# Mutating a minibinder against a helix-turn-helix protein

The target was a helix-turn-helix protein from the Terrabacteria group.

Target sequence: MNWKEAKKIIASDPEVAQALKENEVEYKIIMQVLNARLEKKMTQKDLAVLANTQQANIARLESGKSNPSVNFLSKVAKGLGKKLEIRFV

Starting binder: MKSILEQLKEIRKEVLEALDNGEDVFYATLKTKQGDINFKFAFKEENGQKFIYISLLDDETGEYDDENAMKVHVLKLKEGPEDSLAQILLLHQ

Modelled complex:
Amino acid sequence: MNWKEAKKIIASDPEVAQALKENEVEYKIIMQVLNARLEKKMTQKDLAVLANTQQANIARLESGKSNPSVNFLSKVAKGLGKKLEIRFV
Amino acid sequence: MKSILEQLKEIRKEVLEALDNGEDVFYATLKTKQGDINFKFAFKEENGQKFIYISLLDDETGEYDDENAMKVHVLKLKEGPEDSLAQILLLHQ
Repeated sequence: MNWKEAKKIIASDPEVAQALKENEVEYKIIMQVLNARLEKKMTQKDLAVLANTQQANIARLESGKSNPSVNFLSKVAKGLGKKLEIRFV
Repeated sequence: MKSILEQLKEIRKEVLEALDNGEDVFYATLKTKQGDINFKFAFKEENGQKFIYISLLDDETGEYDDENAMKVHVLKLKEGPEDSLAQILLLHQ
């Protein structure tokens, strides 16, 4: 079985499709934070220091256990050396 | 039986446990109505960072297709959400 076939089977599952739809924006935010932090070779603690917050807040954000405020996301972006941009498409 | 999403959450836990136990490879099967999807998770370190290479069993050769393996940074799985394996498998290029 190749990846194209495997992805089609997995994506066809109603529970998977529903989870992706319901959490699409949240997962995009989480993955962008993770990717940026890993690209800079930062720990969660390193990012927390730079974002002027606690490590636990970064951990909850990245694990999907929080509903972050725009202000908190802005602090995280600054800690990553980035600017927060929101687009309605 | 367990849903695909529940199985992927369990496979994520098992993969991370295998990594923590110092294993070089872990095999898992996702059972679906369209047939089994057989994964090989190979753990490699590159430039001080840990990666997982995920390959699928090729039904024609009977061997895992390592040439088309998906490369994933361990921390995307380890520090990501509970369903991060499902997200990675569908969104990773």

Every statement about binding here rests on computed assessments of predicted structures, with nothing measured.

## p.Leu56Gly + p.Pro81Ile + p.Gln87Leu

In the starting binder, strand residue Leu56 lay against target Asn2 and Trp3, loop residue Pro81 against Tyr27, Ile30 and Ser63, and helix 3 residue Gln87 against Leu20 and Tyr27. Replacing all three left predicted affinity about the same, so the starting design remained the template, the best design so far and the basis for further mutations.

Leu87 kept the same partners, Ile81 shifted to target Asn23 and Gly64, and Gly56 only grazed Trp3. Hydrogen bonds from the binder's backbone were lost, perhaps offset by new contacts with target Ala19, Met31 and Leu34.

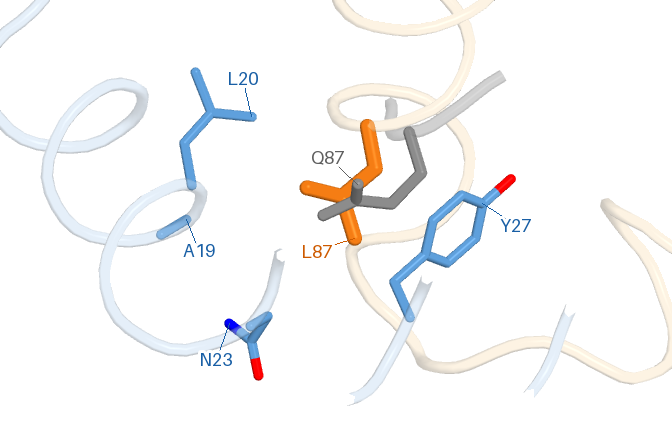
The p.Gln87Leu site, with the old side chain in gray, the new one in orange, and target Ala19, Leu20, Asn23 and Tyr27 in blue. In every panel, a dashed line is a polar contact in that particular model; the description keeps to bonds found in a majority of the models.

## p.His73Val

His73, on binder strand 5, rested against target Leu38. The valine variant was predicted to bind about as well as the template and was set aside. Val73 made no lasting contact with the target, suggesting that the histidine contributed little.

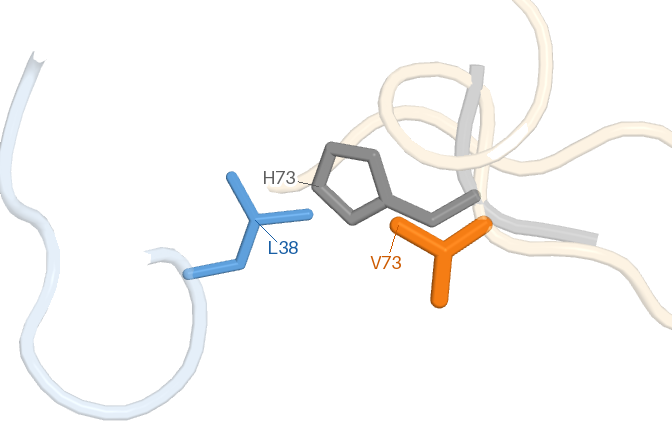
The p.His73Val mutation beside target Leu38.

## p.Leu75Glu + p.Ala86Ile

Leu75 in binder helix 2 touched target Leu38, while Ala86 in helix 3 had no regular partner. Predicted affinity rose, and this variant became the template.

Glu75 kept the Leu38 contact and added a salt bridge to target Arg37, while the larger Ile86 reached target Leu20. Binder Glu79 also gained a hydrogen bond to target Gln44, though some contacts elsewhere lapsed. Charge pairing and added hydrophobic contact were both plausible causes, but neither mutation was tested alone.

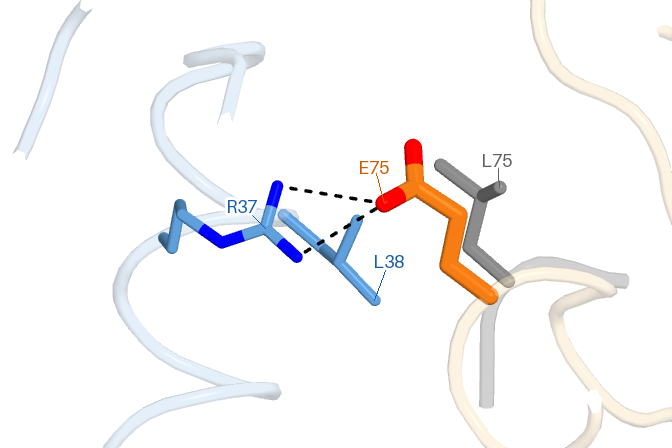
The p.Leu75Glu mutation with target Arg37 and Leu38.

## p.Leu56Met + p.Gly80Thr

Binder Leu56 contacted target Asn2 and Trp3, and loop residue Gly80 brushed Leu34, Glu62 and Ser63. The pair made no appreciable difference to predicted binding and was dropped.

Met56 additionally reached target Ala6, while Thr80 remained peripheral. Hydrogen bonds to target Met1 and Gln44 disappeared as another formed to Asn23, so gains and losses may have cancelled.

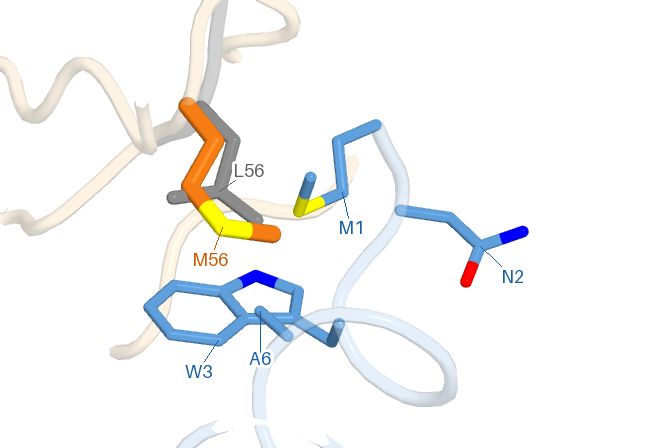
The p.Leu56Met mutation among target Met1, Asn2, Trp3 and Ala6.

## p.Leu57Phe

Leu57, on binder strand 3, formed a main-chain hydrogen bond with the backbone of target Met1. With phenylalanine, predicted affinity held steady and the template stayed. That bond survived, probably because it did not depend on the side chain, although binder Asp59 lost its own bond to Met1.

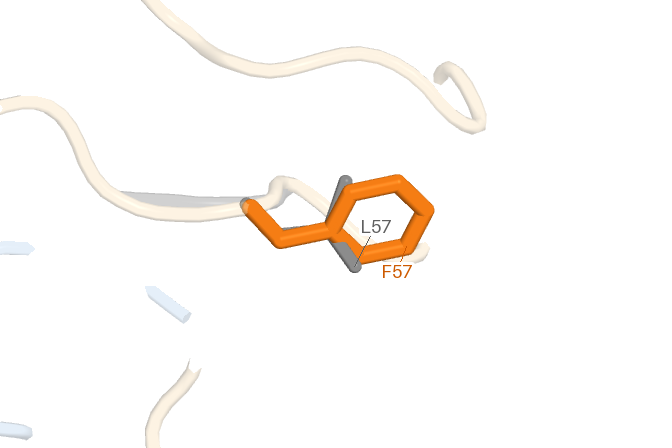
The p.Leu57Phe mutation, with no target residue near enough to draw.

## p.Ile4Leu + p.Asn47Asp

Ile4 in binder helix 1 touched target Asp13 and Val16, whereas loop residue Asn47 had no consistent partner. Predicted binding was essentially unchanged, and neither mutation was kept. Leu4 retained only Asp13 and Asp47 stayed unengaged, which suggested that the Val16 contact was dispensable.

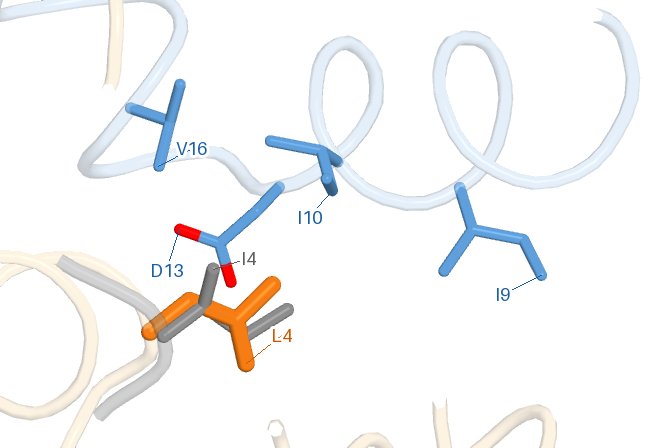
The p.Ile4Leu mutation with target Ile9, Ile10, Asp13 and Val16.

## p.Gln93Thr

Gln93, the binder's C-terminal residue, had no persistent contact with the target. The variant matched the template in predicted affinity and was not retained. Threonine was equally uninvolved, presumably explaining the indifference.

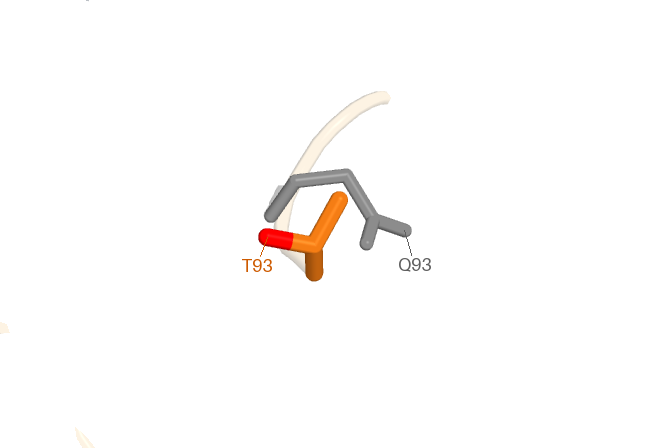
The p.Gln93Thr mutation, with no target residue within drawing range.

## p.Leu91Phe

Leu91 sat in binder helix 3 without reliably reaching the target. The phenylalanine variant was predicted to bind more tightly and was carried forward.

Phe91 settled against target Leu20, while binder Ile86 lost its contact there. The larger aromatic side chain may have covered this hydrophobic residue more effectively.

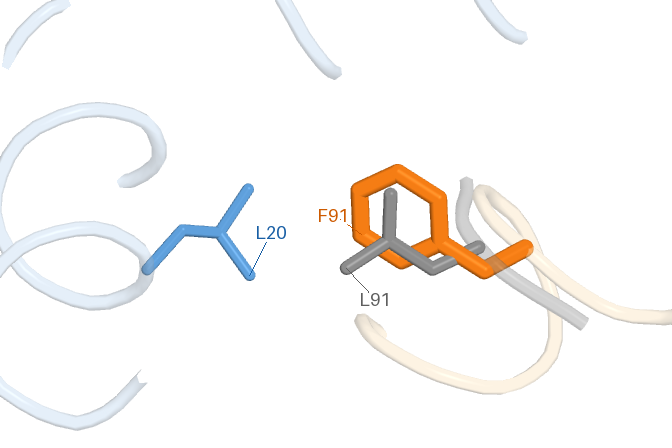
The p.Leu91Phe mutation beside target Leu20.

## p.Glu79Lys + p.Asp83Ile + p.Gln87Phe

Glu79 in binder helix 2 hydrogen-bonded to target Gln44. Binder Asp83, in the following loop, hydrogen-bonded to target Tyr27, which Gln87 also touched. Together the mutations raised predicted affinity, and all three entered the template.

Lys79 made a backbone-to-backbone hydrogen bond with target Ser63, Ile83 met Asn23, and Phe87 spread across Leu20, Asn23, Glu24 and Tyr27. The ring's broad coverage of this helical surface may have helped, as may removing a negative charge near target Glu62. The individual contributions could not be separated.

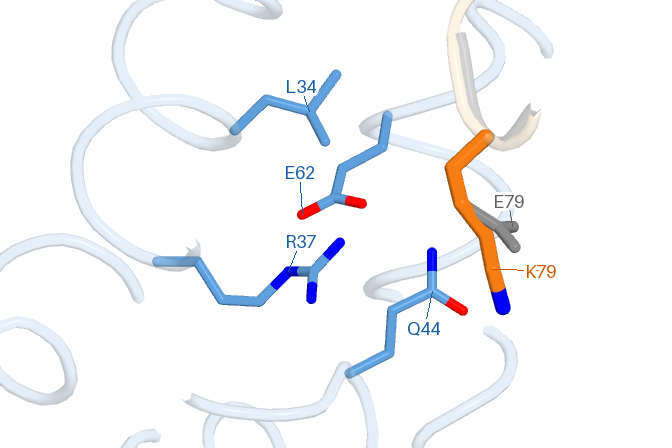
The p.Glu79Lys mutation with target Leu34, Arg37, Gln44 and Glu62.

## p.Ser3Lys

Ser3, in the binder's N-terminal loop, hydrogen-bonded to target Glu15. Lysine left predicted affinity where it was, and the template stood. Lys3 lay along Glu15 and formed a salt bridge, but binder Leu5 lost its Glu15 contact, possibly making this an even trade.

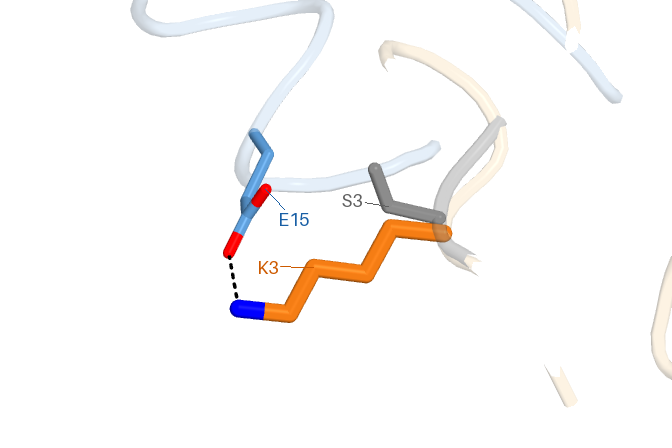
The p.Ser3Lys mutation beside target Glu15.

## p.Asn47Asp

Binder Asn47, still without a settled partner, was now mutated alone. No real change in binding was predicted, so the mutation was left behind. Asp47 approached target Lys41, but apparently too loosely for their opposite charges to matter.

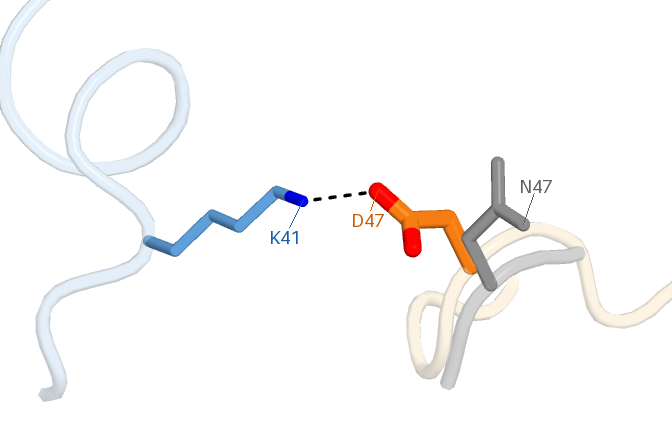
The p.Asn47Asp mutation near target Lys41.

## p.Phe91Leu

This reversion removed the binder's Phe91 ring from target Leu20. Predicted affinity stayed about level, and the template kept phenylalanine.

Leu91 again failed to engage the target. Binder Phe87 now also covered Leu20, which may have made the ring at position 91 less important than when it was introduced.

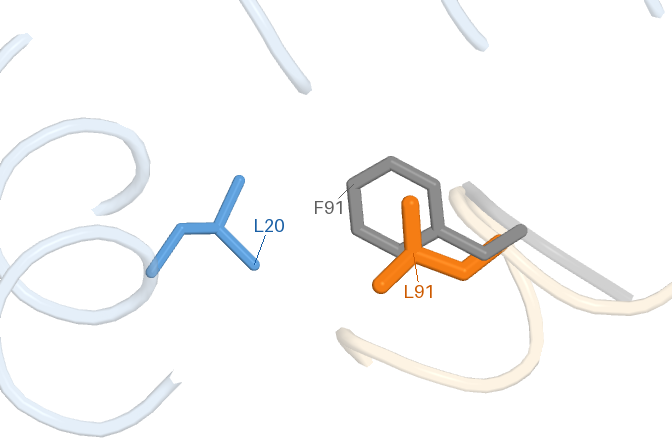
The p.Phe91Leu mutation beside target Leu20.

## p.Ser3Lys + p.Val74Ile

Binder Ser3 bonded to target Glu15, while Val74 in helix 2 made no sustained contact. This variant was predicted to bind much like the template and was not adopted. Lys3 again formed its salt bridge and Ile74 found no partner, consistent with the result for lysine alone.

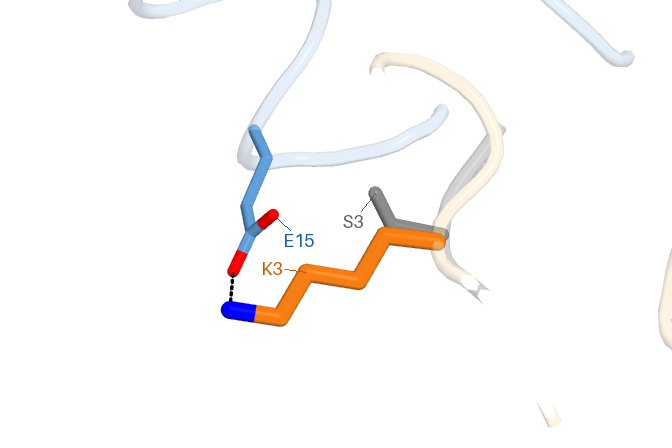
The p.Ser3Lys site in this variant, with target Glu15.

## p.Leu56Val

Binder Leu56 still leaned on target Asn2 and Trp3. Shortening it had little effect on predicted affinity, and leucine stayed. Val56 kept Trp3 and exchanged Asn2 for Met1. Taken with the glycine and methionine variants, this pointed to a tolerant position.

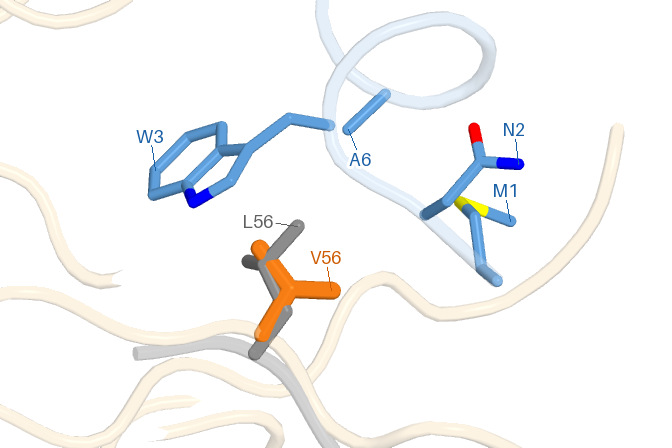
The p.Leu56Val mutation among target Met1, Asn2, Trp3 and Ala6.

## p.His73Tyr + p.Lys76Asp + p.Lys79Leu

Binder His73 and helix 2 residue Lys76 both touched target Leu38. Lys76 also hydrogen-bonded to target Asn35, and Lys79 to the Ser63 backbone. Predicted affinity fell sharply, and the variant was discarded.

Tyr73 contacted target Leu38 and Glu39, Asp76 met Met31, and Leu79 met Leu34. The bonds to Asn35 and Ser63 were gone, as was binder Pro81's contact with target Ile30. Those losses, and a more negative helix 2 near target Glu62, could explain the fall, though no single mutation could be blamed.

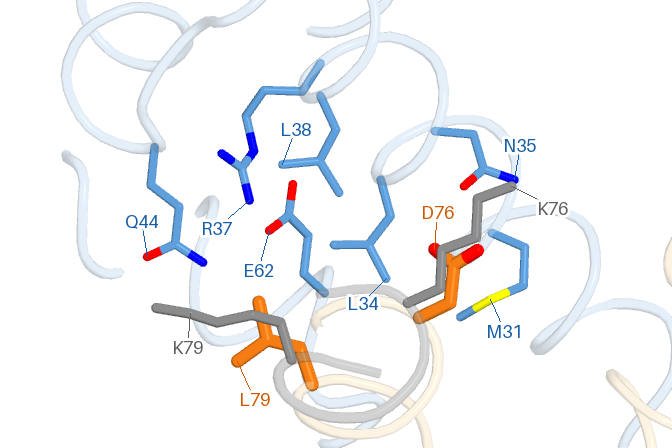
The p.Lys79Leu and p.Lys76Asp mutations with target Met31, Leu34, Asn35, Arg37, Leu38, Gln44 and Glu62.

## p.Ser3Lys + p.His92Asn

Binder Ser3 held its hydrogen bond to target Glu15, and His92, in the C-terminal loop, only skimmed target Lys7. The variant was predicted to bind more tightly and became the template.

Lys3 formed the Glu15 salt bridge, Asn92 had no stable partner, and binder Ile86 regained target Leu20. Since p.Ser3Lys alone had been neutral on the same template, the gain seemed to need p.His92Asn, by itself or in combination. The contacts did not clearly explain why.

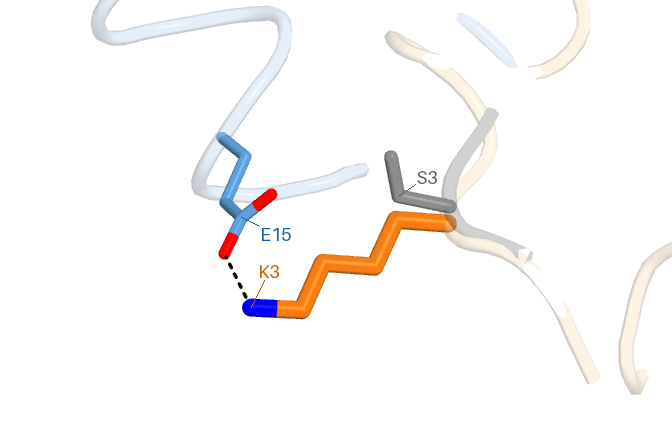
The p.Ser3Lys mutation shown with target Glu15.

## What the predictions favored

That last variant was the best overall and was predicted to bind far more tightly than the starting design, with a confidently modelled interface. It carried p.Ser3Lys + p.Leu75Glu + p.Glu79Lys + p.Asp83Ile + p.Ala86Ile + p.Gln87Phe + p.Leu91Phe + p.His92Asn.

Final binder: MKKILEQLKEIRKEVLEALDNGEDVFYATLKTKQGDINFKFAFKEENGQKFIYISLLDDETGEYDDENAMKVHVEKLKKGPEISLIFILLFNQ

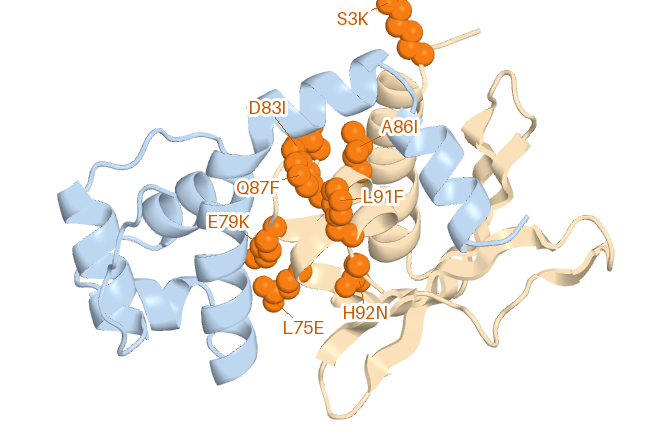
The final complex, with the target in pale blue, the binder in pale orange, and side chains that differ from the start as orange spheres.

The predictions favored bulky hydrophobic side chains on binder helix 3, facing the target surface from Leu20 to Tyr27. Ile86, Phe87, Leu90 and Phe91 converged on Leu20, although Phe91 appeared replaceable in the later design. Binder Phe39, Ile54, Met70 and Leu89 surrounded target Trp3, and Leu30 and Ile37 covered target Ile10. These nonpolar residues were never varied, so their importance was inferred from structure alone.

On helix 2, the favored designs paired Glu75 with target Arg37 and had lysines at positions 76 and 79. At the binder's ends, they combined Lys3, opposite target Glu15, with Asn92. The substitutions tried at binder positions 4, 47, 56, 57, 74 and 93 offered no predicted benefit. The change to avoid was replacing those helix 2 lysines with aspartate and leucine alongside Tyr73, the only combination predicted to bind more weakly.